The target is a cold-shock protein from Rhodobacterales, a member of a family of small nucleic-acid-binding proteins. Its binding site is a sheet face with exposed aromatic side chains, bordered by charged loops and a short helix.

Target sequence: MANGTVKWFNPGKGFGFIQPENGRKDVFLHISALERAGLSQIDDGQKVTFEIETGRDGRESAKDLELA

Starting antibody Fv: VH: EVQLVESGGGLVQPGGSLRLSCAASGFTFSFYAMNWVRQAPGKGLEWVGEIENKLGGYTTHYAESVKGRFTISRDDSKNSLYLQMNSLKTEDTAVYYCARFLPFEITSSDDDYYGNPWGQGTTVTVSS VL: DIVMTQTPLSLSVTPGQPASISCKSSQSIVPKYGISLLNWVLQKPGQSPQRLIYEVSKRASGVPDRFSGSGSGTDFTLKISRVEAEDVGVYYCMQLLEPYTFGQGTKLEIK

Computed backbone of the complex, before any changes:
Amino acid sequence: MANGTVKWFNPGKGFGFIQPENGRKDVFLHISALERAGLSQIDDGQKVTFEIETGRDGRESAKDLELA
Amino acid sequence: EVQLVESGGGLVQPGGSLRLSCAASGFTFSFYAMNWVRQAPGKGLEWVGEIENKLGGYTTHYAESVKGRFTISRDDSKNSLYLQMNSLKTEDTAVYYCARFLPFEITSSDDDYYGNPWGQGTTVTVSS
Amino acid sequence: DIVMTQTPLSLSVTPGQPASISCKSSQSIVPKYGISLLNWVLQKPGQSPQRLIYEVSKRASGVPDRFSGSGSGTDFTLKISRVEAEDVGVYYCMQLLEPYTFGQGTKLEIK
């Protein structure tokens, strides 16, 4: 489980990024993670908890998202 | 599997109208902005426009060459994208593709998106 | 609009030889959202286009490692280390800073 803050989310494009605490690289946030969490929107600066999943190209994405 | 299938192309006279459809399957259509791209005979690819998803308010963006004449719409309940083309010109003669553009691949185990979703195209011919 | 200029527009290559395609943009392709918004698209004969390279240098799923992309700013390159017959088609660079634009295309043929 990781903690971070939504850096930004572009609802029209369906993605954004989370800035993890301690200065780790930004984690990709897809609209599907919001839907699975029962969220219809998320604001910049929202504190969240999440699990990190690494894709085949090394990109880290959030899953199991919860508001903190 | 991800599929996009265009339809509605045909022969039309200059000044006429035509409506193209794109049926999407194999992914959660409502999550994504969707695009139209065209290719005139023997020519390269030209972006036509984009429509954002519901959270983006279905906002549309157009290439200058079609602005004011073409309208993009979508129906998320039918997984369908549309292009209404009015005041058609011979220069609009092309194969029209629907596509979804992200700058990266989505490879999360919780998402079922794979591949590069371009349709097979539908041909529009504008000729007297 | 950002103009994408490809060179060469046509390339005839002996099988097994390398190929290189240049794409130059009229403005710097500045990373957006931490994502470099430059793709390469391949249209094989009689087929619809498909993404080959994303984020300048990352291969799309199923793309062989003989394809590589590089570049930054205004100058981008697609390389094929050893051309095979299945590589024939038209290659386009594409930038994803709205409005989206494509290069003119580079036709790759086997001689």

Binder residues are marked HC (heavy chain) or LC (light chain) and numbered sequentially along each chain; unmarked residues belong to the target. Structures and outcomes are computed rather than measured, with each change in binding reflecting how a predicted interface scores.

Round 1 makes the swap LC I35->V in CDR-L1, where the isoleucine rests against target F17. The change is predicted to be tolerated, and the starting design remains the current lead. Valine only grazes R59, suggesting that the lost packing contributes little.

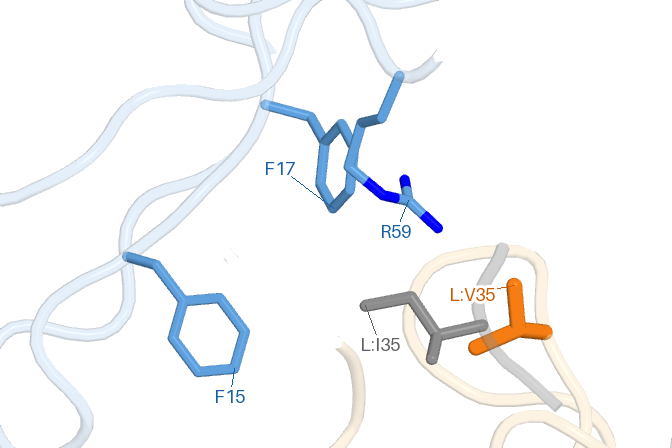
LC I35->V with F15, F17 and R59; close-ups show the old side chain in gray, the new in orange and target residues in blue. Only one of the repeated predictions is pictured each time, with dashes for its possible hydrogen bonds; some don't hold up in repeat predictions, and the text doesn't count them.

Round 2 tests HC G56->A in CDR-H2, at a glycine that skims target P11 and G12. The modelled interaction is essentially unchanged, so glycine stays. Alanine touches the same loop just as lightly, while HC N53 loses its packing against G12.

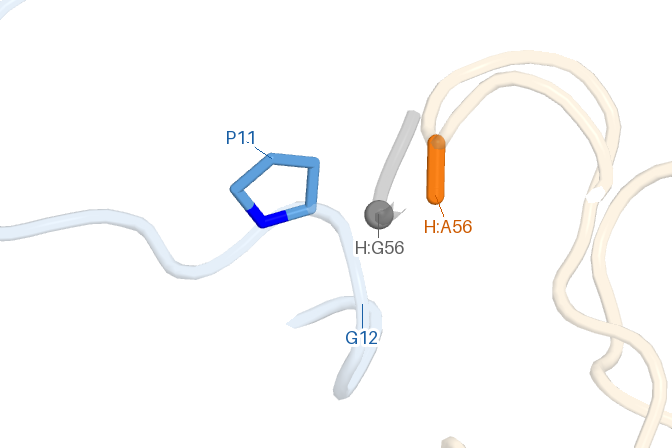
HC G56->A beside target P11 and G12.

Round 3 combines LC Y33->S and LC E55->V. The tyrosine lies against target W8, and the glutamate forms a salt bridge with R59 while sitting near the like-charged D57. This variant is expected to be a weaker binder and is dropped. It has no reliable pose from which to read new contacts. Losing the aromatic packing, the charge pair or both could be responsible.

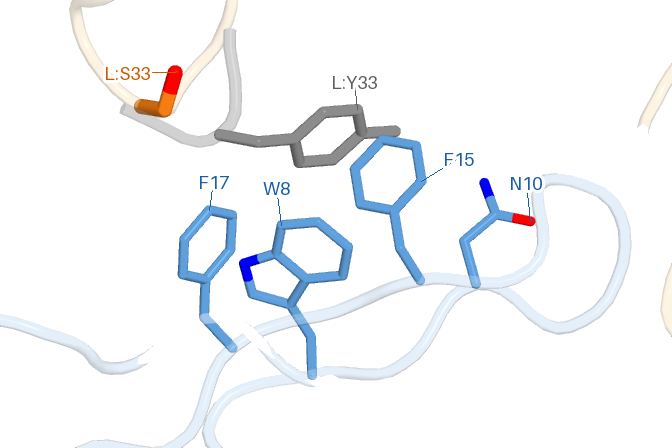
LC Y33->S, with the variant laid onto the earlier pose, near target W8, N10, F15 and F17.

Round 4 introduces HC S108->H in CDR-H3, where serine just reaches target E53. By the score it is level with the current lead and is not kept. Histidine leans on K63, a peripheral contact that apparently adds little.

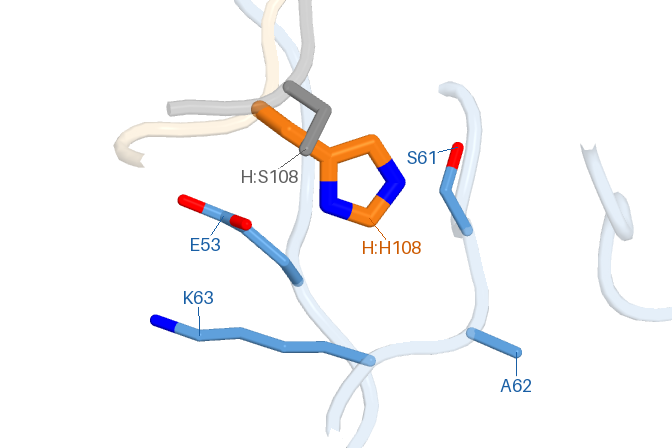
HC S108->H with target E53, S61, A62 and K63.

In round 5, LC R59->K replaces a CDR-L2 arginine that brushes target R56. The swap is predicted to be neutral and is left behind. Lysine preserves both the positive charge and the marginal contact, so the target probably sees little difference.

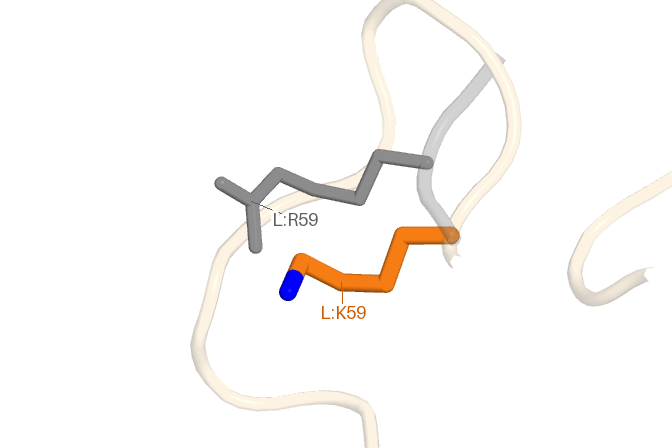
LC R59->K, with no target residue close enough to draw.

Round 6 tries LC G34->E in CDR-L1, at a glycine with no consistent target contact. The modelled interaction gets stronger, and this variant becomes the current lead. Glutamate packs against K7 and F17, forms a salt bridge with K7 and hydrogen-bonds to W8, while LC Y33 gains a hydrogen bond to N10. A carboxylate suits both a lysine amine and a tryptophan NH, and these pairings likely outweigh repulsion from nearby D26.

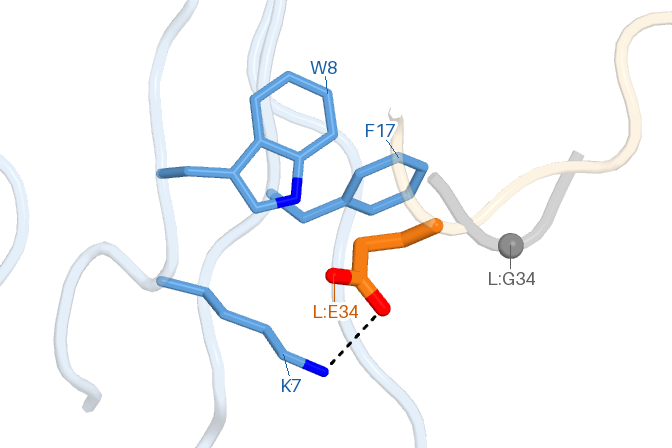
LC G34->E with target K7, W8 and F17.

Round 7 applies LC Y33->F to a tyrosine that now contacts target W8, K13 and F15 and hydrogen-bonds to N10. Predicted binding holds steady, and the lead is retained. Phenylalanine keeps the packing without the hydrogen bond, so the hydroxyl appears dispensable.

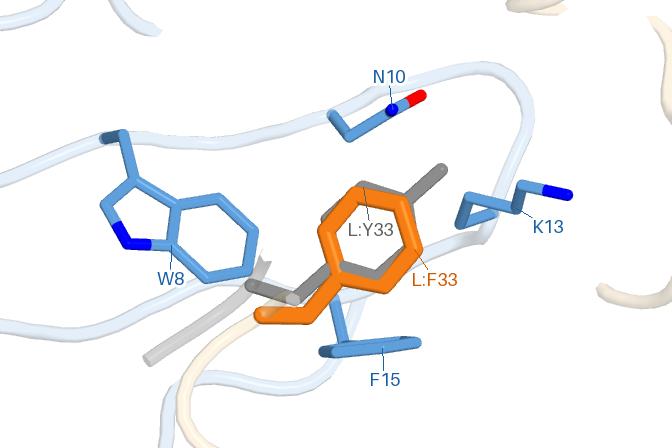
LC Y33->F among target W8, N10, K13 and F15.

Round 8 makes HC F31->V in CDR-H1, where the ring covers I31, S32 and E35 of the target helix. It is predicted to be tolerated but is not adopted. Valine still meets I31 and E35, so a smaller hydrophobic group may suffice. Other changes may offset one another: HC F104 gains a backbone hydrogen bond to H30, for example, as HC S109 loses its bonds to E53.

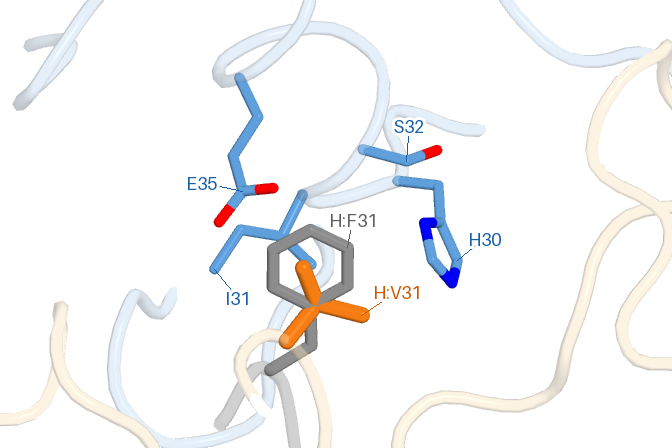
HC F31->V with target H30, I31, S32 and E35.

Round 9 tests LC I35->Y, whose isoleucine touches target F15 in the current lead. The variant is neither superior nor inferior by the score, and isoleucine stays. Tyrosine spreads over W8, F15 and F17, but LC Y33 loses its contacts with N10 and F15. The neighbouring rings may simply be competing for one surface.

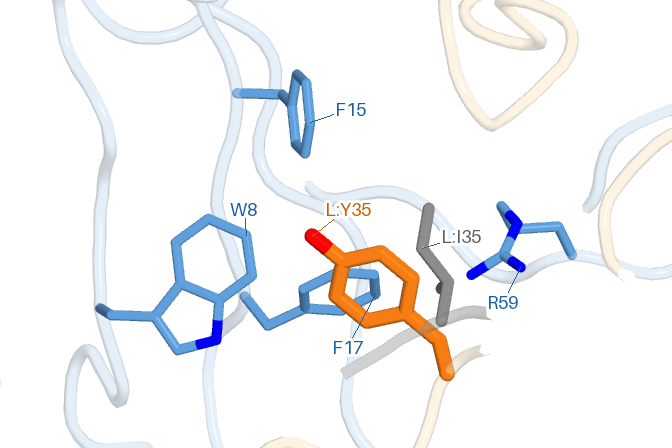
LC I35->Y with target W8, F15, F17 and R59.

In round 10, HC L102->W replaces a CDR-H3 leucine that makes no stable contact with the target. The swap is predicted to be advantageous and joins LC E34 in the current lead. Tryptophan lies across G14, F15, F28 and H30, while HC F104 picks up R59 and HC I106 leaves H30. The broad indole probably covers an exposed aromatic patch that leucine cannot reach.

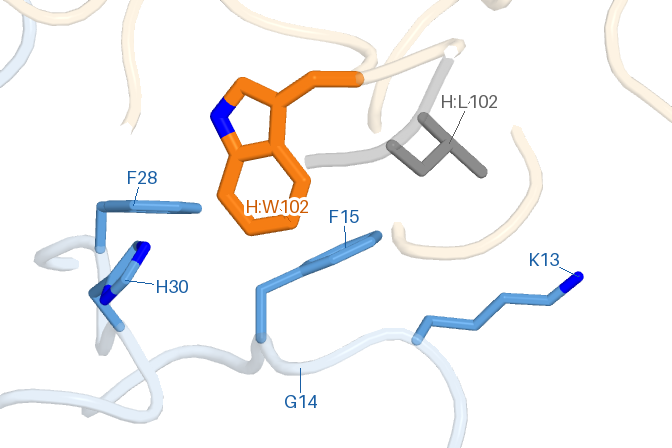
HC L102->W with target K13, G14, F15, F28 and H30.

Round 11 pairs HC N53->L with HC S109->Y. The asparagine hydrogen-bonds to the backbone of target P11, packs against G12 and shares a backbone-to-backbone hydrogen bond with it; the serine has a backbone hydrogen bond to E53. The double variant is expected to be a stronger binder, and both swaps carry forward. Leucine keeps the G12 backbone bond and rests on G12 and K13, while tyrosine lies against R36 and K63. HC E52 also gains packing with K13, and LC E34 with F17. Added nonpolar contact may compensate for the lost hydrogen bonds, but this round alone cannot credit either swap.

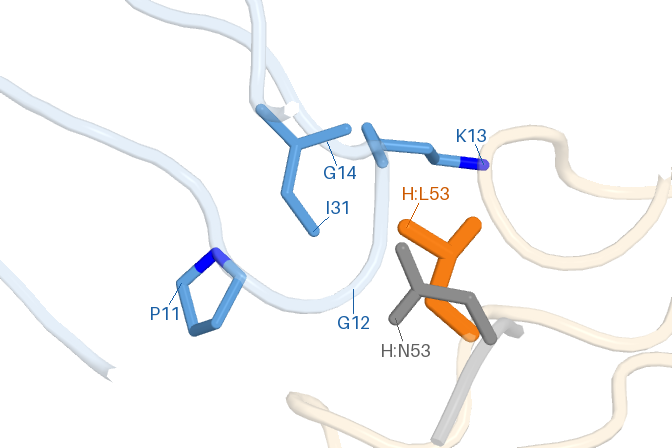
HC N53->L with target P11, G12, K13, G14 and I31.

Round 12 makes the single reversal HC L53->N, removing the leucine that sits on target G12 and K13. The modelled interaction gets much weaker, so leucine stays. Asparagine regains the P11 hydrogen bond and some neighbouring contacts return, but neither it nor HC E52 packs against K13, and LC E34 slips off F17. Nonpolar contact along the lysine's carbon chain seems to suit this loop better than the extra polar bond.

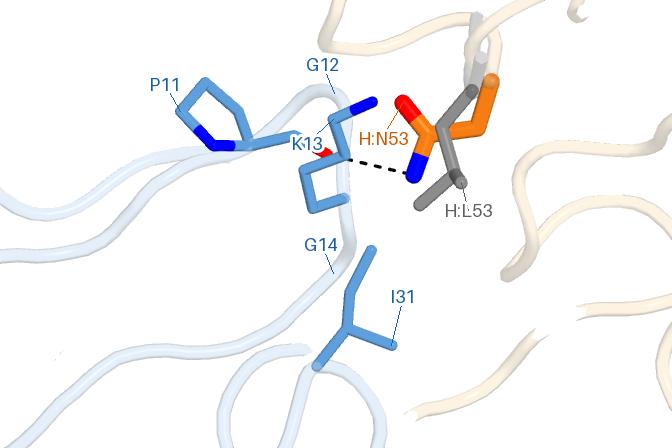
HC L53->N with target P11, G12, K13, G14 and I31.

Round 13 tries HC Y114->Q, at a tyrosine that both packs against and hydrogen-bonds to target R56. No appreciable change in binding is predicted, and the lead stands. Glutamine makes no lasting contact, while HC L53 reaches I31 and LC Y33 bonds to N10. Either the R56 contact is minor or these gains balance its loss.

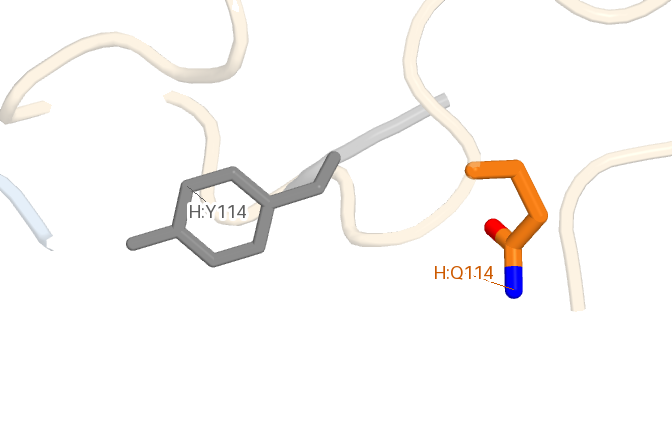
HC Y114->Q, with the old binder laid onto the new pose and no target residue close enough to draw.

Round 14 makes the reversal HC Y109->S, taking the ring away from target R36 and K63. The two designs are comparable by the score, so the lead keeps its tyrosine. Serine hydrogen-bonds to E53 instead. Together with round 12, this points to HC L53 as the main source of the predicted gain in round 11. LC E34 loses its F17 packing here too, so that loss alone is unlikely to explain round 12.

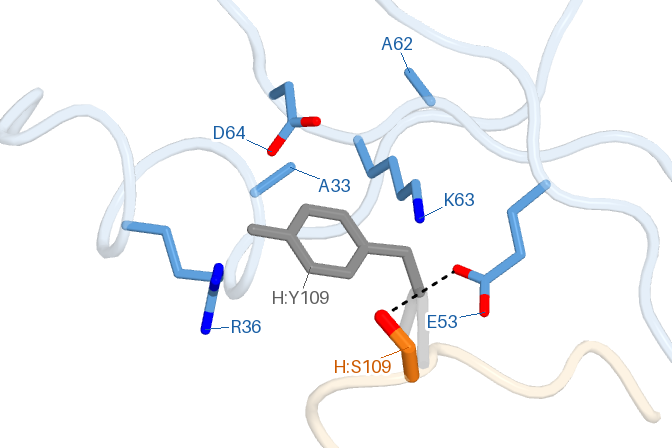
HC Y109->S with target A33, R36, E53, A62, K63 and D64.

Round 15 combines HC E52->T and HC F104->Y. The glutamate contacts target G12 and K13, forming a salt bridge with the lysine, and the phenylalanine packs against F15, F28 and R59. The pair is predicted to be tolerated but does not replace the lead. Threonine retains only G12, and tyrosine merely grazes D57. HC W102 trades F28 and H30 for K13, HC D110 loses its R36 salt bridge, and HC S108 gains hydrogen bonds to E53. The contacts do not explain why so much loss leaves the prediction unchanged.

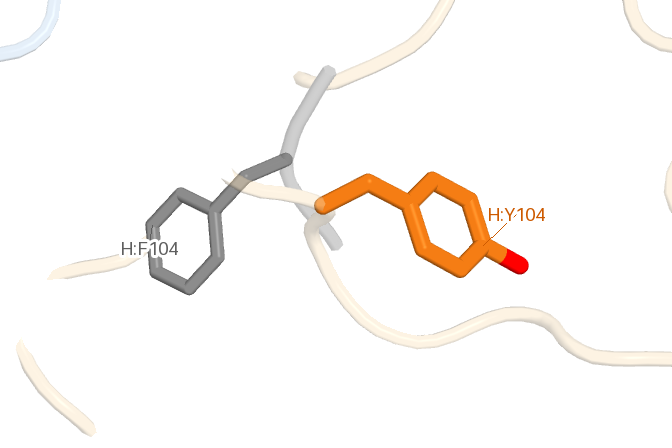
HC F104->Y, with the old binder laid onto the new pose and no target residue close enough to draw.

Round 16 tests HC I106->L, where isoleucine lies on target G55. The modelled interaction is about as strong as before, and the swap is set aside. Leucine only skims F28, HC L53 gains I31, and HC D110 loses its salt bridge with R36. Side-chain branching appears to matter little here.

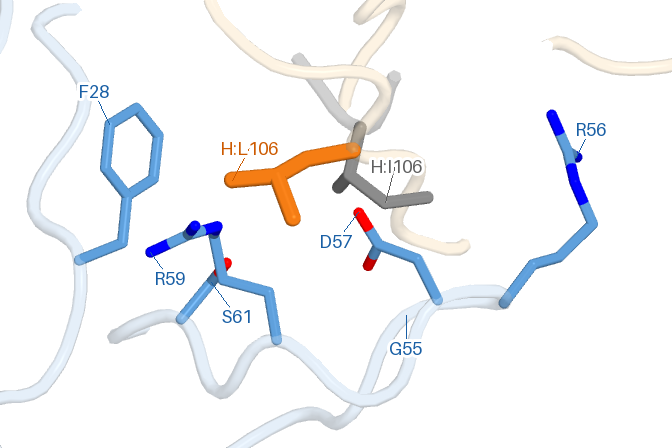
HC I106->L with target F28, G55, R56, D57, R59 and S61.

The best design overall is the lead from round 11, carrying LC G34->E, HC L102->W, HC N53->L and HC S109->Y. It is expected to be a far stronger binder than the start, and its interface is predicted with confidence.

Final design: VH: EVQLVESGGGLVQPGGSLRLSCAASGFTFSFYAMNWVRQAPGKGLEWVGEIELKLGGYTTHYAESVKGRFTISRDDSKNSLYLQMNSLKTEDTAVYYCARFWPFEITSYDDDYYGNPWGQGTTVTVSS VL: DIVMTQTPLSLSVTPGQPASISCKSSQSIVPKYEISLLNWVLQKPGQSPQRLIYEVSKRASGVPDRFSGSGSGTDFTLKISRVEAEDVGVYYCMQLLEPYTFGQGTKLEIK

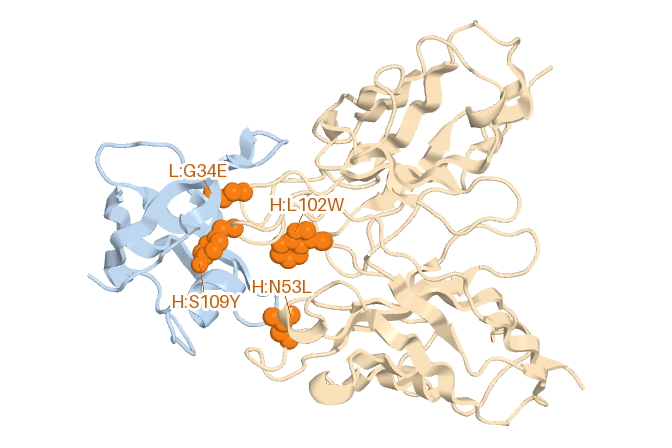
The final complex, with the target pale blue, the binder pale orange and side chains that differ from the start as orange spheres.

Against this target, the predictions favor covering the aromatic face and pairing the charges around it. They favor a large aromatic at HC 102 over F15, F28 and H30, an aliphatic residue at HC 53 against G12 and K13, and an acid at LC 34 beside K7 and W8. Other binder acids pair with K13, R36, R56 and R59, although none is tested alone. Either tyrosine or phenylalanine serves at LC 33, and there is latitude at LC 35 and at HC 31, 106, 108, 109 and 114, where individual contacts come and go with little predicted effect. The predictions disfavor restoring asparagine at HC 53, despite its extra hydrogen bond, and removing the LC 33 ring together with the LC 55 acid.